User: The target is the HTH-type transcriptional regulator PuuR, from Bacillota.

Target sequence: MIGEISKKIRDLRKEHNFTLKDLSERTGLSVSFISQIENGSSSLAITSLKKIADALNVNISYFFKAPETRNFLVKAAEEKTFKIEGSNSEFIRISGDFPSRTMESMLVIIPPEQTHGSRFNHPGEEFVYVLEGGLIVTLDNTEYFVGAGDSIQYPSTILHSWKNPLKQNTKLICVITPLIF

Starting binder sequence: DEELYKILQIVFALKEMIEDGIFEQYSKKSLKKVIKGVKEMMKIVGNKDMWLYFNLYNILKKLEKEYENK

Here is the predicted structure of the unmutated complex.
């Protein structure tokens, strides 16, 4: 905790192109004291942290937030297959990882006759691109066959389900939105 | 599926609680019970709806991070 706050202070000071002296003048704290704070001293008082936050144009809460993850690229070698209860399909999350993400992107391998979905609807949209095989997508009472190279996109407020009607695996990319986390 | 709609209502409640910082005030023991409940809901949802499943997954990851920080 303290070491993380100290690093955030140093990083944010450098982003402003402030020297220790610049921050000292803006906060009224001594250069020596600011240096001790940035090096992880246990003498950090909340009033001193507020002065630093004000000088760096952030709310004090900035210093108490967990480090943000920013992983945009997903390498194929790092992909991990998993399964979901009630399905023999293989799932690989291929989504990036960053704050306020709204998409979940997956590679899915659906064995013969496997179904996904129930009588349930929700806000959002779903997108499917079939790489290999084929998929029946049922939207309310209408069935759509989505073959290799085809795509389908629909509002999730329509009742929706999937079935692999083939005797071979179906491989597809799926994107679901929005994640509400 | 009525059970999924009930789970969805719980997901929205959990979203509000996380955004309001409520779980930061939970004991480690109490938060562990919440995490167990989220895992149980993920099993119930399963392949019935991937959107709901992955929203629960993301809640679980946020709660587990909070648990590790206690």
């Amino acid at each position: 905790m303290i070491g993380e706050i100290s690093k955030k202070i140093r990083d944010l000071r450098k982003e402003h192109n402030f020297t220790l002296k610049d921050l000292s003048e803006r906060t009224g704290l001594s250069v020596s004291f600011i240096s001790q704070i940035e090096n992880g001293s246990s003498s950090l008082a909340i009033t001193s942290l507020k002065k630093i936050a004000d000088a760096l144009n952030v709310n004090i809460s900035y210093f108490f937030k967990a480090p943000e993850t920013r992983n945009f690229l997903v390498k194929a070698a790092e992909e991990k297959t998993f399964k979901i209860e009630g399905s023999n399909s293989e799932f690989i999350r291929i989504s990036g990882d960053f704050p306020s993400r709204t998409m979940e992107s997956m590679l899915v391998i659906i064995p013969p006759e496997q179904t996904h979905g129930s009588r349930f609807n929700h806000p959002g949209e779903e997108f499917v691109y079939v790489l290999e095989g084929g998929l029946i997508v049922t939207l309310d009472n209408t069935e759509y066959f989505v073959g290799a190279g085809d795509s389908i996109q629909y509002p999730s407020t329509i009742l929706h389900s999937w079935k692999n009607p083939l005797k071979q695996n179906t491989k597809l990319i799926c994107v679901i939105t929005p994640l509400i986390f | 599926d009525e059970e999924l709609y009930k789970i969805l209502q719980i997901v929205f409640a959990l979203k509000e609680m996380i955004e309001d910082g409520i779980f930061e005030q939970y004991s480690k023991k109490s938060l562990k019970k919440v995490i167990k409940g989220v895992k149980e809901m993920m099993k119930i949802v399963g392949n019935k709806d991937m959107w709901l499943y992955f929203n629960l997954y993301n809640i679980l990851k946020k709660l587990e991070k909070e648990y590790e920080n206690k």

Reply: All structures and effects described here are computed predictions, plausible but never measured.

User: The first candidate is D49E+L52Q+K62H. Binder D49 hydrogen-bonds to target H122 and H160, D49 and L52 touch target F120, and K62 touches target F181. Is predicted binding unchanged?

Reply: No, predicted binding goes down. E49 trades the histidine bonds for one to the target's R119 backbone, Q52 only grazes F120, and H62 keeps F181. The lost bonds and weaker nonpolar contact may both matter.

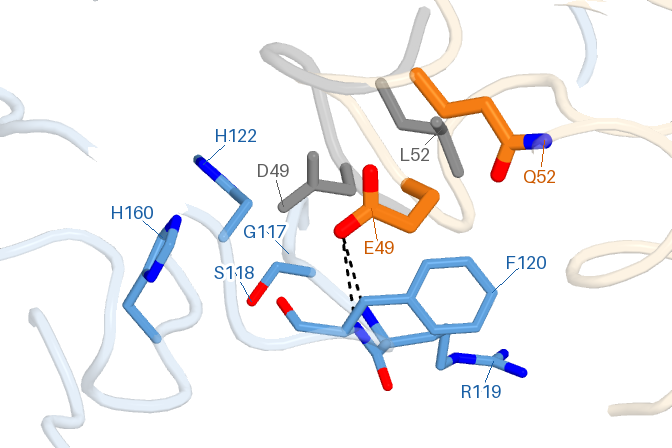
D49E and L52Q near target R119, F120, H122 and H160, with old side chains gray, new ones orange and target residues blue. The close-ups each come from a single predicted structure, whose polar contacts are dashed; the text counts only contacts that most of the models share.

User: Binder L8, in the first helix, rests against target F120. Assume L8A is introduced. Is binding predicted to drop?

Reply: Yes, it is predicted to drop, and the binder's placement becomes uncertain. Alanine is probably too short to cover the aromatic ring.

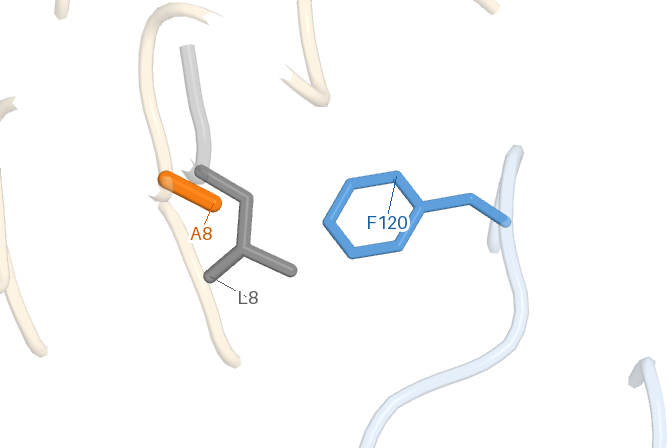
L8A beside target F120.

User: Binder L4 touches target F120, N55 hydrogen-bonds to the target's I180 backbone, and I59 meets target F181. Does L4Q+N55D+I59Y tighten or loosen the modelled complex?

Reply: It loosens the modelled complex greatly, leaving no reliable placement. Q4 is more polar, D55 lacks asparagine's hydrogen-bond donor, and Y59 is bulkier; any could be responsible.

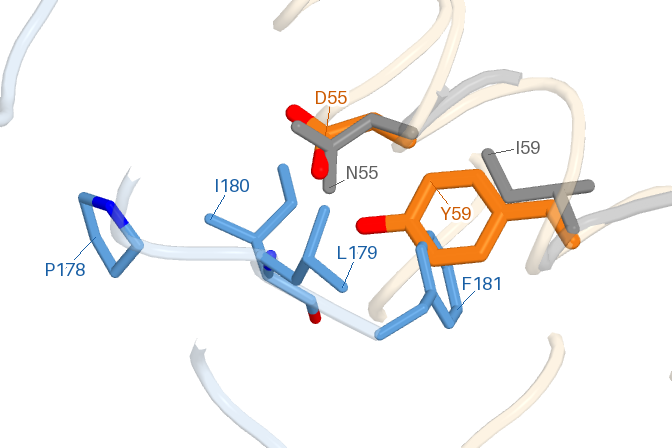
N55D and I59Y, overlaid on the earlier pose, near target L179, I180 and F181.

User: Binder D1 pairs backbones with target R119, L4 touches target F120, and W51 lies against target H122 while hydrogen-bonding to the target's P178 backbone. How does D1A+L4I+W51Y compare with the working design?

Reply: It is predicted to bind far more weakly, with no dependable pose. Tyrosine may fail to reproduce the indole's hydrogen bond, though the other edits could contribute.

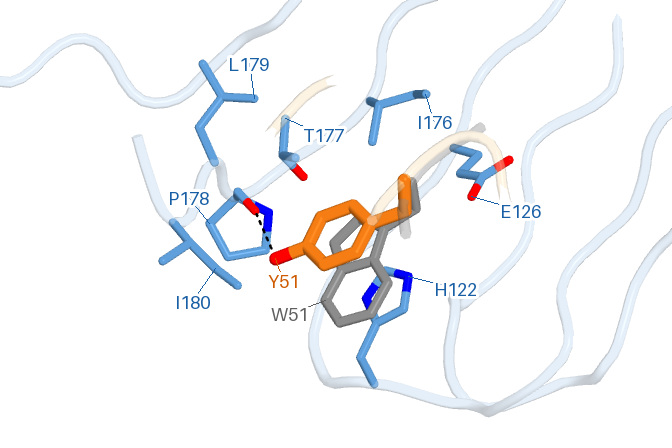
W51Y near target H122 and P178.

User: Binder K48 bonds through its backbone to target S118, M50 sits against target F91 and W162, and N69 has no steady partner. Is predicted binding worse after K48R+M50L+N69Q?

Reply: No, it is predicted to bind better, and this becomes the working design. R48 and L50 keep the same partners, Q69 brushes target A66, and binder D1 gains a hydrogen bond to S118. Leucine may fit the aromatic patch with less flexibility than methionine, but no edit is isolated here.

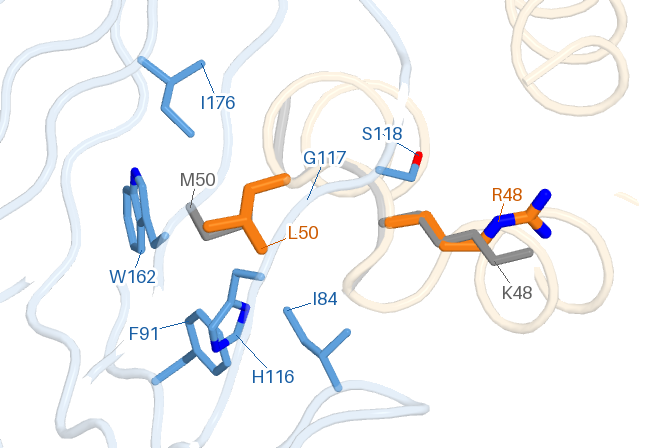
M50L and K48R near target F91, W162 and S118.

User: Binder R48 holds target S118 through its backbone. Does reverting it with R48K leave predicted binding unchanged?

Reply: Yes, essentially, so R48 stays. Lysine makes the same backbone bonds, although binder D1 loses its S118 bond. The previous gain therefore probably comes from M50L or N69Q, with L50 the more closely engaged.

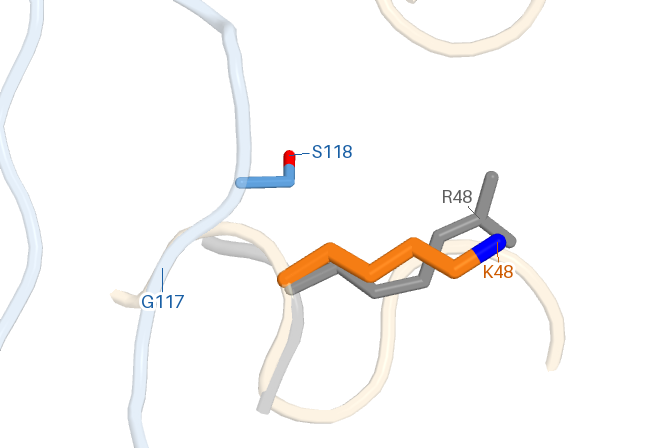
R48K beside target G117 and S118.

User: Binder V11 touches target I180, D49 bonds to target H122, and F54 nestles among target F82, I84, R93, E104 and M106. With V11T+D49E+F54M, is binding predicted to drop?

Reply: Yes, a drop is predicted. T11 scarcely reaches I180, M54 exchanges I84 for target I176, and E49 bonds to target S118 instead of H122. Both D49E candidates lose that histidine bond, suggesting aspartate's shorter reach suits the site.

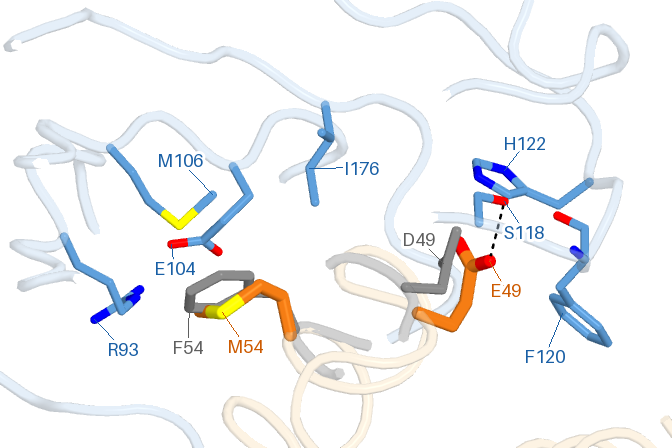
F54M and D49E near target R93, M106, I176, S118 and H122.

User: Binder L8 contacts target F120, K43 in the second helix touches target E85, and F54 occupies the pocket by target F82 and M106. Does L8R+K43R+F54Y tighten or loosen the modelled complex?

Reply: The modelled complex loosens sharply and has no trustworthy arrangement. A charge against F120 or a hydroxyl crowded into the pocket could each be costly.

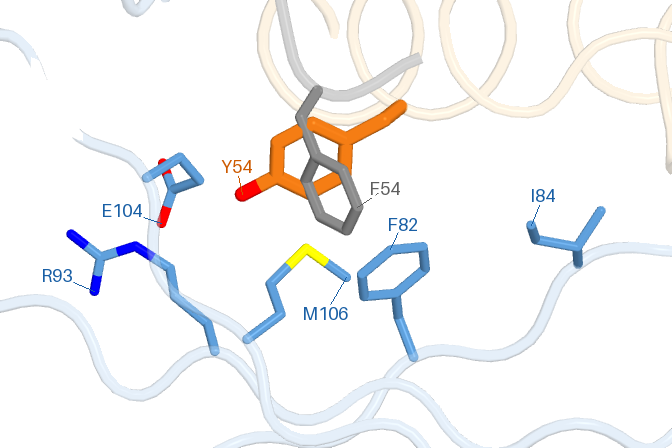
F54Y among target F82, I84, R93, E104 and M106.

User: Binder L4 leans on target F120. Describe how L4D binds compared with the working design.

Reply: It is predicted to bind much more weakly. D4 forms a salt bridge with target R119 and still touches F120, but binder D1 loses its bonds to target S118 and R119, and binder R48 ends up near R119's like charge. The salt bridge apparently cannot repay these changes and the loss of leucine's nonpolar surface.

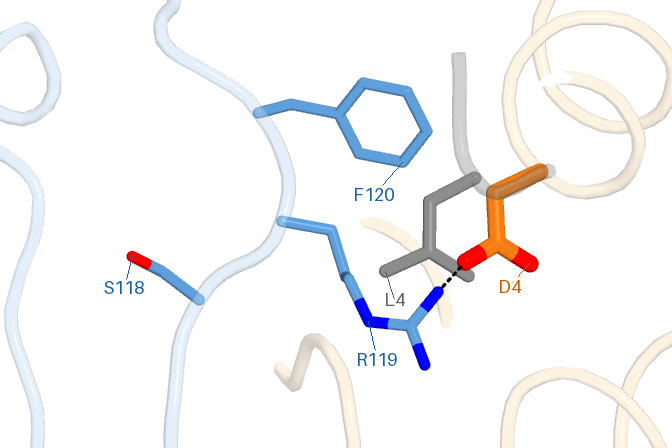
L4D near target S118, R119 and F120.

User: Binder L4 meets target F120, R48 holds target S118, and F54 fills the pocket by target M106. Is L4Q+R48I+F54Y a worse binder in the model?

Reply: Yes, far worse in the model, with its position unresolved. L4Q and F54Y each appear in another poorly faring candidate, but never alone, and branched I48 might also strain the loop.

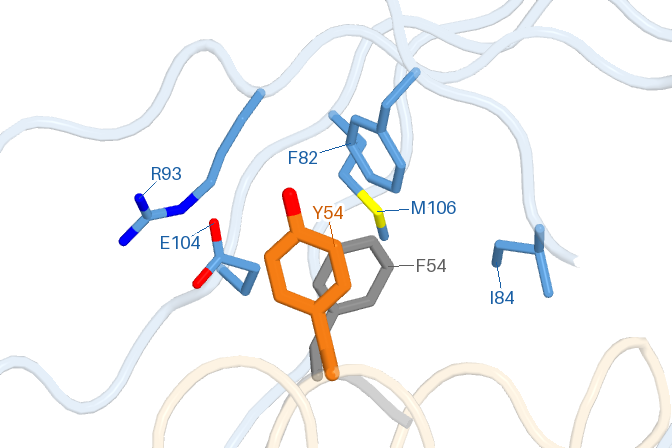
F54Y with target F82, I84, R93, E104 and M106.

User: Binder N58, in the third helix, hydrogen-bonds to target R101 and E104. Does N58H leave predicted binding unchanged?

Reply: Yes, roughly, and the working design keeps N58. Histidine retains the E104 bond, loses R101 and touches target L179, perhaps an even trade.

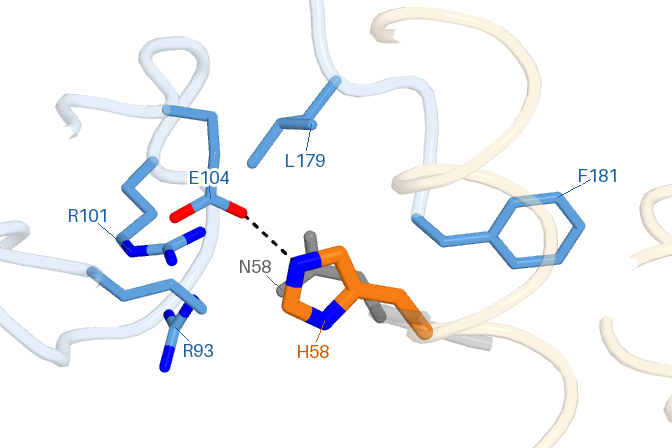
N58H near target R101, E104 and L179.

User: Binder L8 touches target F120, D49 bonds to target H122, and N55 bonds to the target's I180 backbone. Assuming L8Y+D49W+N55V, is binding predicted to drop?

Reply: Yes, it is predicted to drop steeply. Y8 leaves F120 and just skims target P123. W49 and V55 still touch H122 and I180, but without those hydrogen bonds. Added nonpolar surface seems a poor substitute for well-placed polar groups.

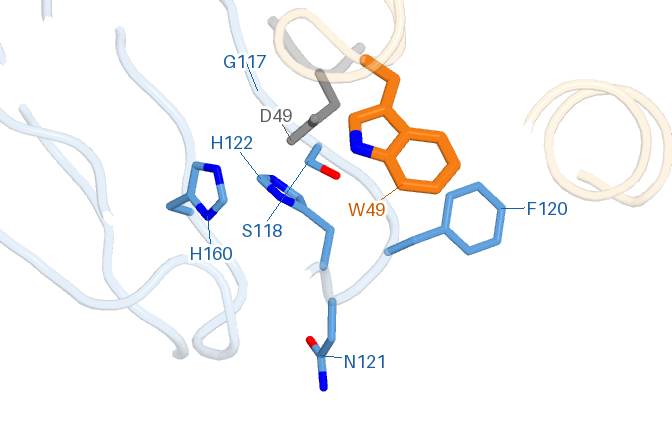
D49W near target S118, F120 and H122.

User: Binder D49 bonds to target H122, F54 sits in the pocket by target M106, and Y57 lies against target R93. Does D49G+F54K+Y57Q tighten or loosen the modelled complex?

Reply: It loosens the modelled complex severely, and no convincing pose emerges. Burying lysine in a partly greasy pocket is a plausible cause, as is removing the aspartate or the tyrosine ring.

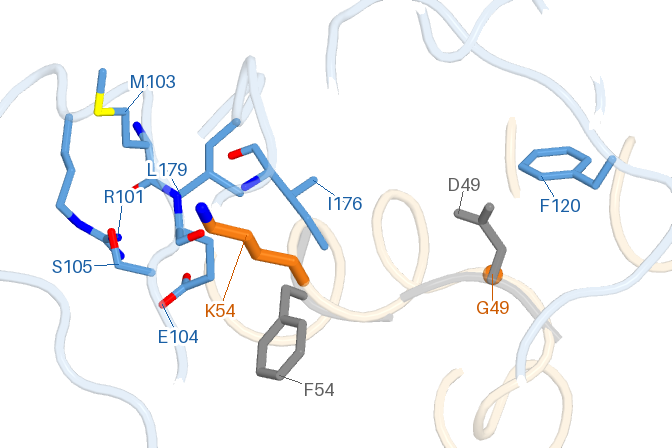
F54K and D49G, overlaid on the earlier pose, near target E104, I176 and F120.

User: Binder L8 contacts target F120, V11 contacts target I180, and L50 contacts target F91 and W162. How does L8N+V11L+L50F compare with the working design?

Reply: Predicted binding is far weaker, and the docking is uncertain. Asparagine probably covers F120 poorly, while the larger L11 and F50 may crowd their sites.

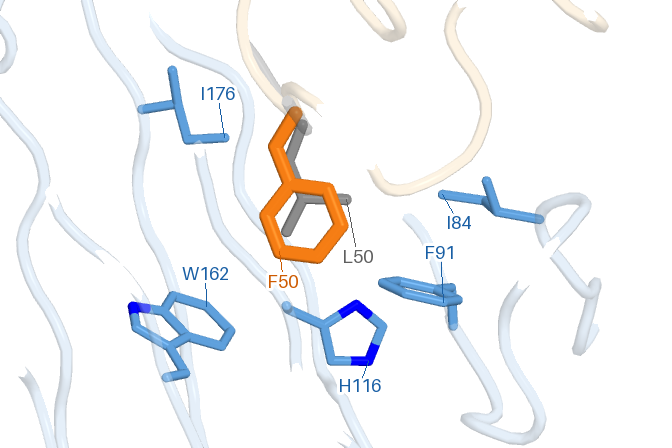
L50F near target F91 and W162.

User: Binder E24, in a loop, only brushes target S61. Is predicted binding worse after E24G?

Reply: No, it is predicted to be about the same, and E24 stays. G24 has no lasting target contact, but there was probably little to lose.

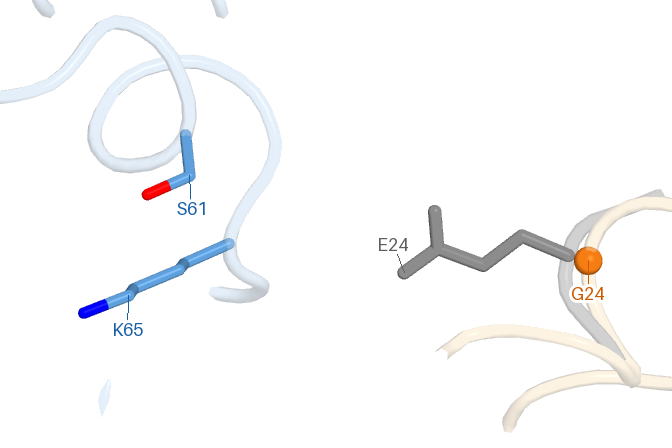
E24G near target S61 and K65.

User: Binder I59, in the third helix, rests on target F181. Does I59M leave predicted binding unchanged?

Reply: No, predicted binding goes up, and the edit joins the working design. M59 keeps F181, binder V11 now reaches it too, and binder N55 gains a bond to the target's P178 backbone. Unbranched methionine may let these neighbors settle more snugly.

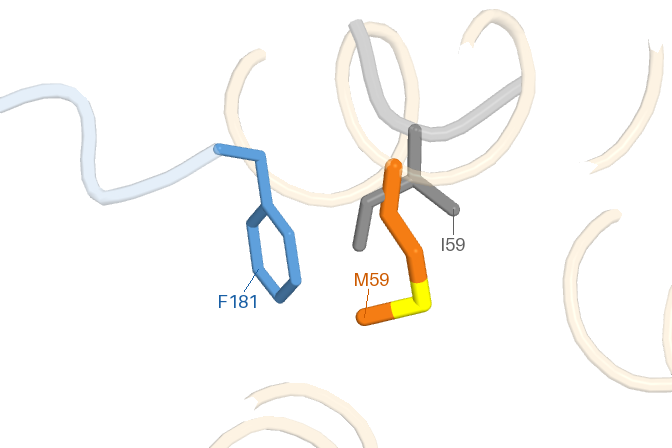
I59M beside target F181.

User: Which design is best overall, and what does this target want?

Reply: The best carries K48R+M50L+I59M+N69Q and is predicted to bind far better than the start, with a confidently modelled interface.

Final sequence: DEELYKILQIVFALKEMIEDGIFEQYSKKSLKKVIKGVKEMMKIVGNRDLWLYFNLYNMLKKLEKEYEQK

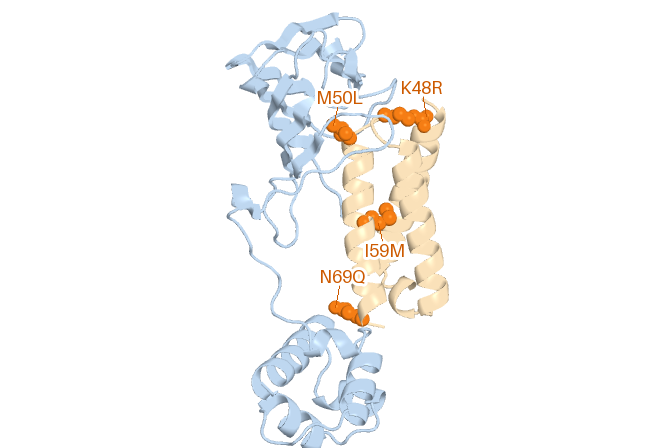
The final complex, with the target pale blue, the binder pale orange and changed side chains as orange spheres.

The predictions favor nonpolar cover for the target's aromatic residues: binder L4, L8 and L52 on F120, L50 against F91 and W162, and M59 on F181. They also favor keeping binder F54 in the pocket lined by target F82, I84 and M106. Single edits directly support L4, L8 and M59; the case for the others rests on combined edits.

Around these, the predictions favor keeping specific hydrogen bonds: binder N47 and R48 along the target's E85 and S118 loops, D49 to target H122, and W51 and N55 to the target backbone at P178 and I180. Binder position 48 accepts lysine, 58 accepts histidine, and 24 tolerates glycine.

They disfavor shrinking the side chains on target F120 or making them polar, even for a salt bridge. Every candidate replacing binder D49, W51, F54 or N55 also fares worse, though always alongside other edits.